User: This site on an anti-sigma factor antagonist from Planctomycetia is mostly helical, with greasy side chains lying among serines and positive charges. How does a nanobody cover the greasy parts while satisfying the polar ones?
The target is: MSSYQHFEVSESGDVSIVNFKSDRIMEADMIDELGGELIQLADTDTSKVLLDFSNIAFLSSAALSRLIVMHKHCLANTVSLKLSGMTSDIEKVFTVTRLNTLFDIHAEQAGALASF
The starting nanobody is: QVQLVESGGGVVQTGDSLMLSCTVSGHTFSILAMGWFRQTPRKQREFVAAINTVFDSTIYGNSVKGRFTVSRDNAKNMVYLRMNSLKPEDTAVYFCAVDDNLLDDRSDPNEYSYWGQGTQVTVSS

The predicted pose of the binder on its target:
């Protein structure tokens, strides 16, 4: 299993859980590297990925663009993608951009895991 | 190498319709923004229309609103501009542009990273 620079991966059953190392996803180089690593994870033999946002305080529009790219990639490769643990500030970012209609978002990790 | 190729330009009469196409190839990224701009000699590029690839959300420049329609074909990586009720003022070189981010201002040409070489549209009186 590859070591990732911008997140750690843990397993719950057959679900790969992404835990971000930084609370702020806003710098261009970091965003490009993170986006590539998310695609790399989706290209492994995993079929279920959960992104945990519980420690995320900031997302830039460029970061949202990388999540959209990951979503499209997961759909194309039959990978189930879920998001969980957002603060109310982060939830508002998704609602204002209408991205809450694109992603499968859960309030808590346990609920997301049960829904796979 | 990323290439954007516009086609469908030409000479038409006032009141005619024309459809421009732009094909994007050679890219290794997902396209999230697509736009059309136009330019006449000695003028800055004018925003014409844009569409995003997530929700097919469109915006139009004031001078073309109600007459032009932007659309796309995701499977073919193509963006289209249908131009109805053409006027001599629409005479310009038309450029397509794309970007791999959702843009903060889709009407700003400086936000687009990749550009075509342009196609001439000439509308006679």
């Amino acid at each position: 299993m590859s070591s990732y620079q911008h997140f750690e991966v843990s397993e719950s059953g057959d679900v790969s859980i992404v835990n971000f190392k930084s609370d702020r996803i806003m710098e261009a180089d970091m965003i490009d590297e993170l986006g590539g690593e998310l695609i790399q994870l989706a290209d492994t033999d995993t079929s279920k990925v959960l992104l945990d946002f519980s420690n995320i305080a900031f997302l830039s529009s460029a970061a949202l663009s990388r999540l959209i790219v990951m979503h499209k990639h997961c759909l194309a490769n039959t990978v189930s993608l879920k998001l969980s643990g957002m603060t109310s500030d982060i939830e508002k970012v998704f609602t204002v951009t209408r991205l809450n209609t694109l992603f499968d978002i859960h309030a808590e990790q346990a609920g997301a895991l049960a829904s796979f | 190498q990323v290439q954007l190729v516009e086609s469908g330009g030409g000479v038409v009469q006032t009141g005619d319709s024309l459809m421009l196409s732009c094909t994007v190839s050679g890219h290794t990224f997902s396209i999230l923004a697509m736009g059309w701009f136009r330019q006449t000699p000695r003028k800055q590029r004018e925003f014409v229309a844009a569409i995003n690839t997530v929700f097919d959300s469109t915006i139009y420049g004031n001078s073309v609103k109600g007459r032009f329609t932007v659309s796309r074909d995701n499977a073919k990586n193509m963006v289209y501009l249908r131009m109805n009720s053409l006027k001599p003022e629409d005479t310009a070189v038309y450029f397509c542009a794309v970007d791999d981010n959702l843009l903060d201002d889709r009407s700003d040409p400086n936000e687009y990273s990749y550009w075509g070489q342009g196609t001439q549209v000439t509308v006679s009186s």

Expert: It needs nonpolar side chains that fit, with hydrogen-bond partners or acids beside them. All structures and binding outcomes here are computed estimates, and none has been measured. Numbering runs sequentially along each chain, without an antibody scheme.

User: The first candidate changes the binder's isoleucine 31 to valine, in CDR1, where it grazes the target's Lys72. Where does it stand against the start?

Expert: It is predicted to be about level, so the start is retained. Val31 makes no steady contact, suggesting that the extra carbon contributes little.

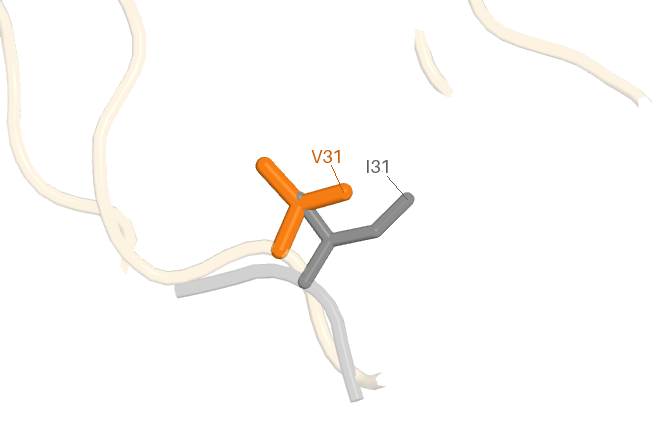
Isoleucine 31 to valine, with no target residue near enough to draw; close-ups show old side chains in gray, new ones in orange and target residues in blue. In every panel, a dashed line is a polar contact in that particular model; only those that persist from model to model count as bonds in the text.

User: In CDR3, take aspartate 100 to glutamate and leucine 103 to phenylalanine. Asp100 has a salt bridge and backbone hydrogen bond to the target's Arg66, while Leu103 has no steady partner. Is binding kept, gained or lost?

Expert: A gain is predicted, and both mutations carry forward. Glu100 keeps the salt bridge, and Phe103 packs against the target's Ser61, Leu64, Ile68, Thr97 and Leu99. The ring plausibly fills a largely nonpolar patch, though neither mutation is tested alone.

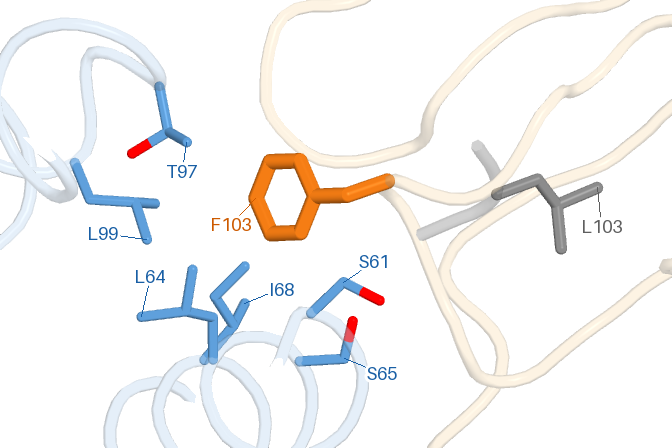
Leucine 103 to phenylalanine, with the target's Ser61, Leu64, Ile68, Thr97 and Leu99.

User: What is expected of valine 54 to methionine? This CDR2 residue rests against the target's Ile68.

Expert: Binding is likely impaired relative to the best design so far. Met54 reaches the target's Ile68, Lys72 and Leu102, so the contacts don't explain the loss. Val54 stays.

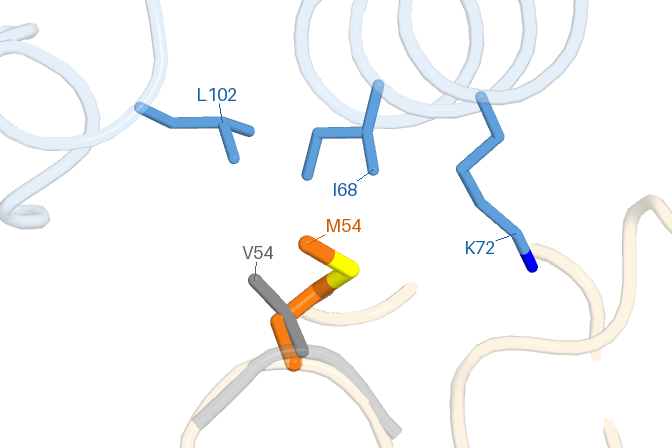
Valine 54 to methionine, with the target's Ile68, Lys72 and Leu102.

User: Its neighbor lies against the target's Arg98. Where does phenylalanine 55 to histidine place the design?

Expert: Behind, in the prediction. His55 only brushes the target's Arg98 and Thr101. A smaller, more polar ring probably makes a poorer surface for arginine to lie on.

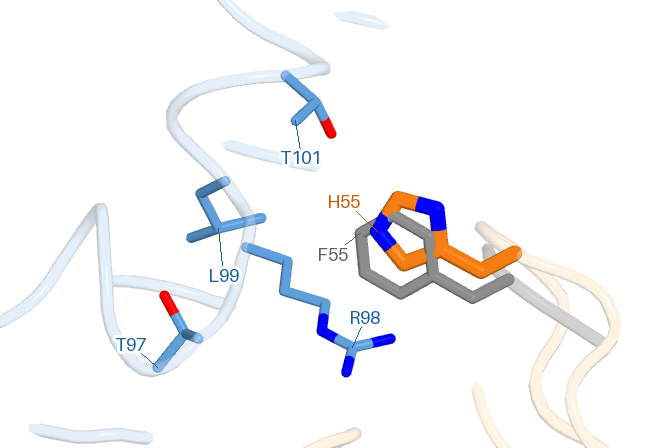
Phenylalanine 55 to histidine, with the target's Arg98 and Thr101.

User: Consider serine 30 to tryptophan with leucine 102 to glutamine. The binder's Ser30 skims the target's Val69, and its Leu102 backbone hydrogen-bonds to the target's Ser65. Does binding hold?

Expert: A large loss is predicted. The model finds no reliable placement for the binder, so there are no new contacts to read, and either mutation could be responsible.

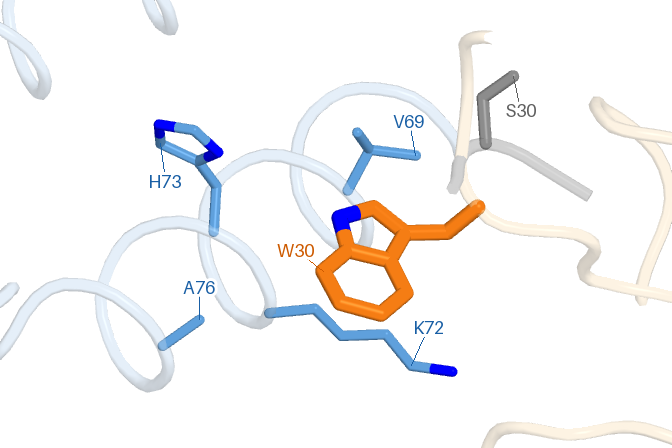
Serine 30 to tryptophan, with the target's Val69, Lys72, His73 and Ala76.

User: What about leucine 32 to phenylalanine with phenylalanine 103 to leucine? Leu32 sits against the target's Ser65, Ile68 and Val69, and Phe103 covers the patch around the target's Leu64.

Expert: Predicted binding is greatly impaired, and the complex is uncertain. Both positions stay hydrophobic, so shape may matter: a ring could crowd position 32, while leucine could underfill 103.

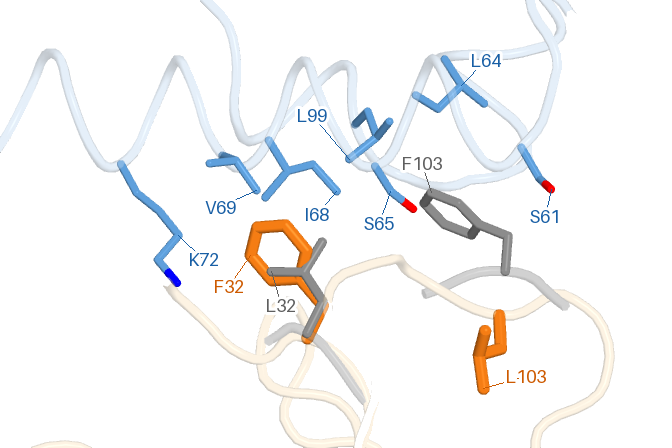
Leucine 32 to phenylalanine and phenylalanine 103 to leucine, laid onto the earlier design's pose beside the target's Leu64, Ser65, Ile68 and Val69.

User: How does phenylalanine 103 to aspartate compare, changing only the ring on that patch?

Expert: It is predicted to fall far behind, with no dependable pose. A carboxylate covers less surface and would be costly to strip of water among leucines and an isoleucine.

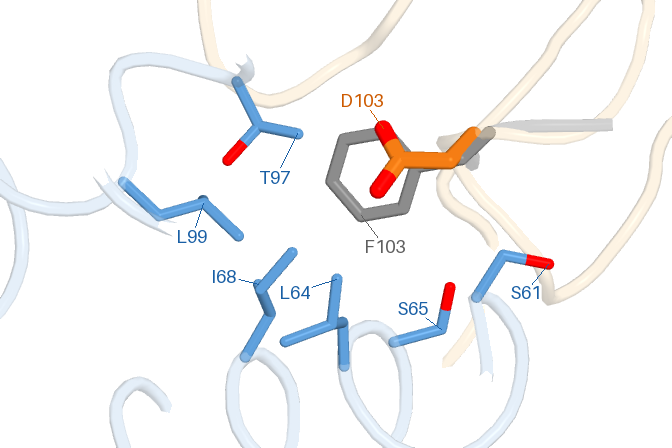
Phenylalanine 103 to aspartate, with the target's Leu64, Ile68 and Leu99.

User: In CDR1, Phe29 contacts the target's Val69, Lys72 and His73, with a backbone hydrogen bond to Lys72. Does phenylalanine 29 to methionine keep, gain or lose binding?

Expert: It is expected to gain, becoming the best design so far. Met29 touches only Lys72 and keeps the hydrogen bond. The binder's Ile31 backbone now bonds to that lysine too, and its Leu102 meets the target's Ile68, although Glu100 loses its salt bridge. A flexible side chain may let the loop settle around the lysine.

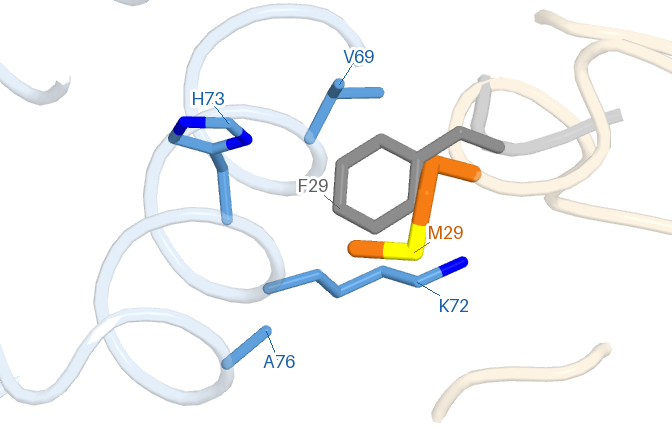
Phenylalanine 29 to methionine, with the target's Val69, Lys72 and His73.

User: What is the outlook for serine 30 to tryptophan with asparagine 101 to phenylalanine? Ser30 grazes the target's Arg66 and Val69, and Asn101 hydrogen-bonds to the target's Ser61 and Ser65.

Expert: Binding is likely to be severely impaired, and no convincing pose emerges. Phenylalanine's side chain cannot hydrogen-bond to serines, and tryptophan may be too bulky, but the effects cannot be separated.

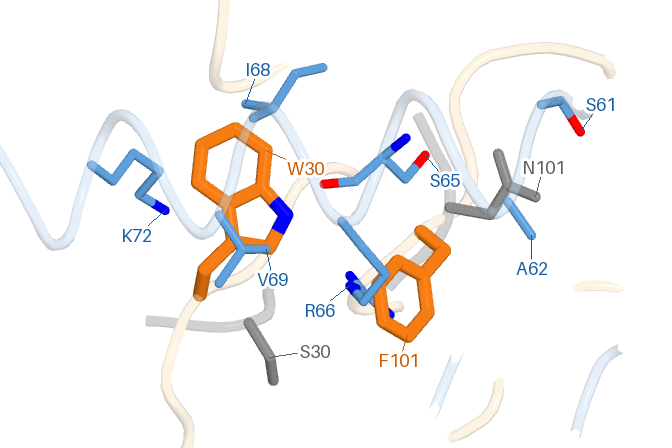
Asparagine 101 to phenylalanine and serine 30 to tryptophan, laid onto the earlier design's pose beside the target's Ser61, Ser65, Arg66 and Val69.

User: Where does phenylalanine 103 to asparagine stand? The ring currently touches the target's Ser61, Leu64, Ile68 and Thr97.

Expert: Far behind, by prediction. Asn103 holds no steady contact. Since a neutral amide also fares badly, aspartate's charge is probably not the whole problem; the patch seems to need a broad nonpolar face.

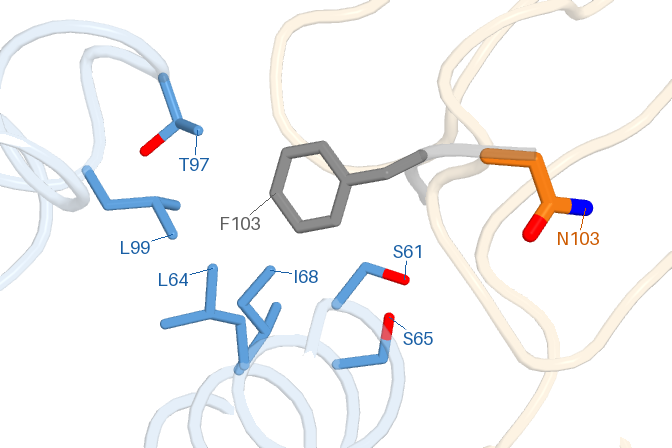
Phenylalanine 103 to asparagine, with the target's Ser61, Leu64, Ile68 and Thr97.

User: Take threonine 28 to valine with phenylalanine 55 to leucine. Thr28 lightly touches the target's Lys72, and Phe55 lies on the target's Arg98. What happens to binding?

Expert: A large loss is expected, with no trustworthy pose. Losing the ring against arginine would fit the histidine result, but Val28 may contribute too.

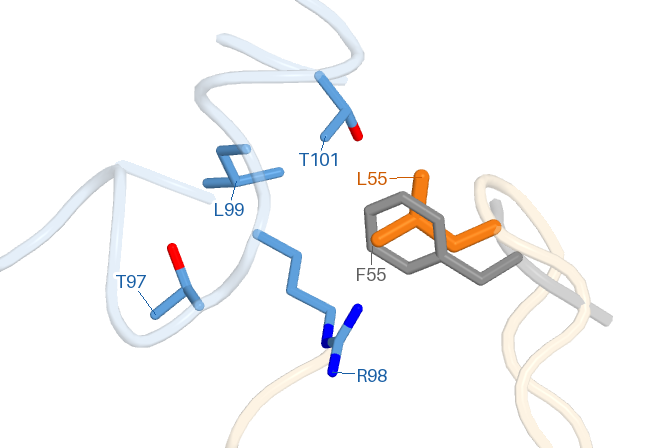
Phenylalanine 55 to leucine, with the target's Thr97, Arg98, Leu99 and Thr101.

User: And isoleucine 31 to tyrosine with serine 57 to glutamate? The Ile31 backbone bonds to the target's Lys72, and Ser57, in CDR2, only skims the target's Arg98.

Expert: Predicted binding is greatly impaired. Glu57 forms a salt bridge with Arg98, but Tyr31 merely brushes Lys72, Met29 loses that lysine, and Leu32 leaves the target's Val69. Tyrosine's bulk may displace CDR1, outweighing the new charge pair.

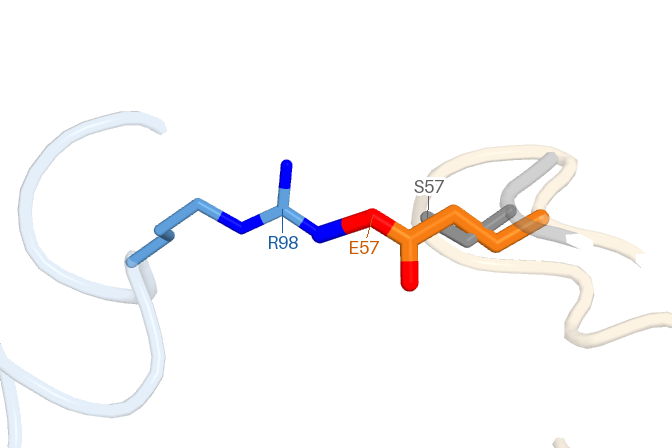
Serine 57 to glutamate, with the target's Arg98.

User: How does leucine 32 to proline with phenylalanine 103 to isoleucine compare? Leu32 still covers the target's Ser65, Ile68 and Val69, and Phe103 the patch beside them.

Expert: It is modelled far behind, without a credible pose. Proline could distort CDR1, and isoleucine lacks the ring's breadth. Either might be enough.

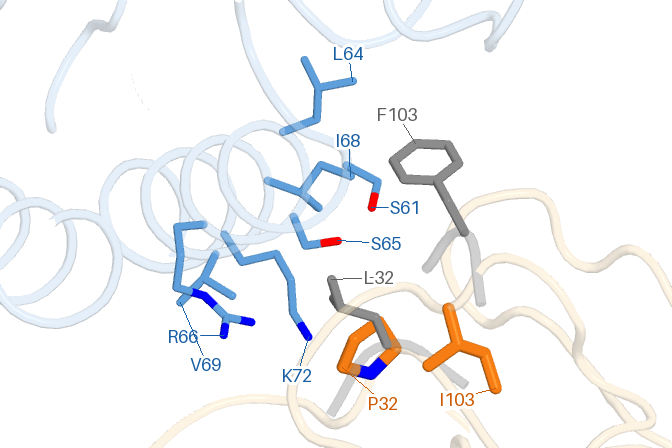
Phenylalanine 103 to isoleucine and leucine 32 to proline, laid onto the earlier design's pose beside the target's Leu64, Ser65, Ile68 and Val69.

User: Does the binder's leucine 102 to glutamine, alone, keep, gain or lose binding? The leucine packs against the target's Ile68 and bonds through its backbone to the target's Ser65.

Expert: It is predicted to lose heavily. Gln102 keeps the backbone bond but gives up Ile68, and Glu100 regaining its salt bridge does not compensate. The nonpolar side chain appears important in its own right.

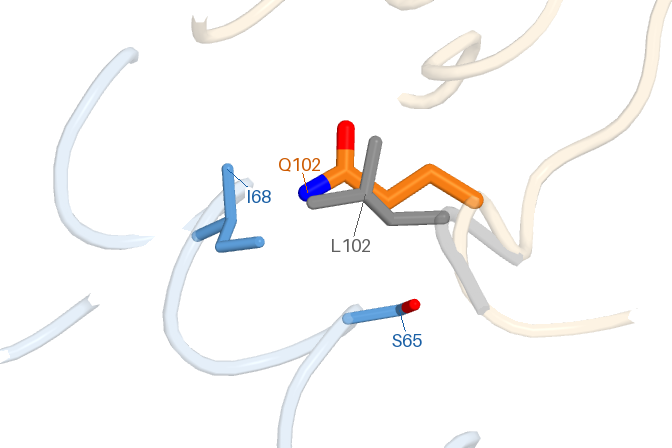
The binder's leucine 102 to glutamine, with the target's Ser65 and Ile68.

User: What is expected of isoleucine 31 to valine with serine 57 to aspartate? As before, Ile31 bonds to the target's Lys72 and Ser57 grazes the target's Arg98.

Expert: Binding is likely improved, and both mutations carry forward. Val31 preserves the backbone bond, while Asp57 forms a salt bridge with Arg98. Valine alone is about neutral in the starting design, which points to the acid, although Asp57 is never tested separately.

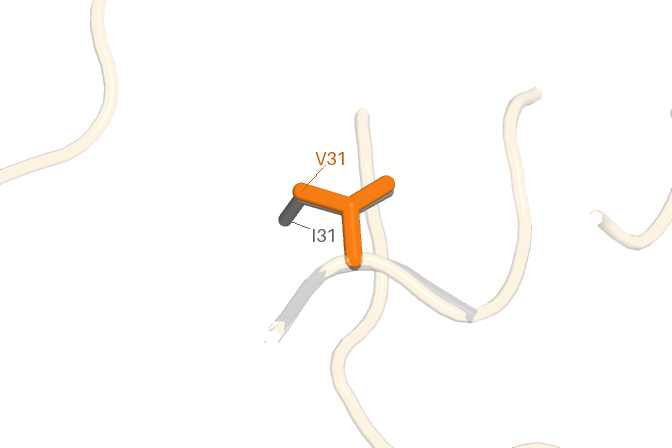
Isoleucine 31 to valine, with no target residue close enough to be drawn.

User: Where does glutamate 100 to aspartate with aspartate 104 to asparagine stand? The Glu100 backbone bonds to the target's Arg66, and Asp104 has no steady contact.

Expert: About level in the prediction, so neither is adopted. Asp100 keeps the bond and adds packing and a salt bridge to Arg66, while Asn104 brushes the target's Ser61. That charge pair may be too exposed to water to add much.

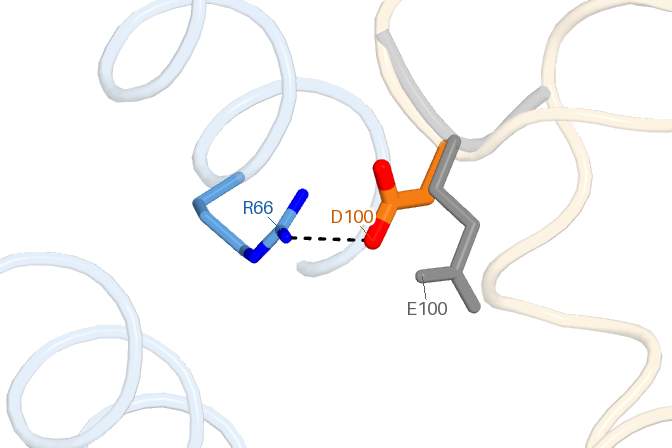
Glutamate 100 to aspartate, with the target's Arg66.

User: Which design is best overall?

Expert: The one carrying Met29, Val31, Asp57, Glu100 and Phe103. It is predicted to bind far better than the start, with a confidently modelled interface.
Its sequence is: QVQLVESGGGVVQTGDSLMLSCTVSGHTMSVLAMGWFRQTPRKQREFVAAINTVFDDTIYGNSVKGRFTVSRDNAKNMVYLRMNSLKPEDTAVYFCAVDENLFDDRSDPNEYSYWGQGTQVTVSS

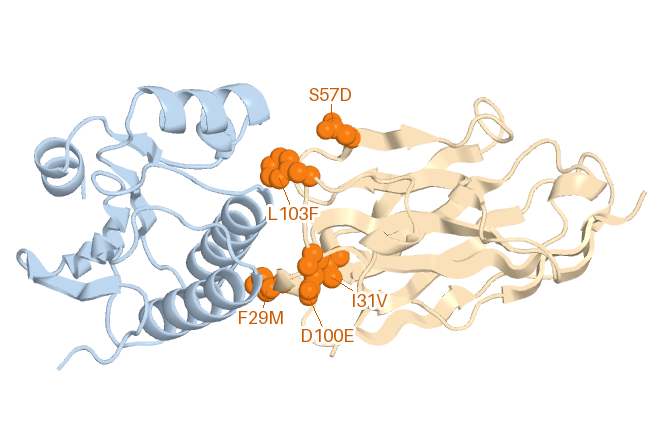
The final complex, with the target in pale blue, the binder in pale orange and side chains that differ from the start as orange spheres.

User: What does this target want from a binder?

Expert: The predictions favor a nonpolar center: the binder's Phe103 against the target's Ser61, Leu64 and Thr97, and the binder's Leu102 and Leu32 against the target's Ile68. At the target's Lys72, they favor backbone hydrogen bonds from a flexible Met29 and a compact Val31. At its Arg98, they favor the Phe55 ring with Asp57 alongside. The binder's Asn101 suits the target's Ser61 and Ser65, and either acid seems acceptable at binder position 100, facing Arg66.

They disfavor polar replacements at binder positions 102 and 103, histidine at 55 and methionine at 54. Bulky rings at 30, 31, 32 or 101 and proline at 32 also look risky, though each appears only alongside another mutation. Extra contacts or salt bridges do not guarantee better predicted binding, and the design fares best with its nonpolar packing and its bonds to Lys72 intact.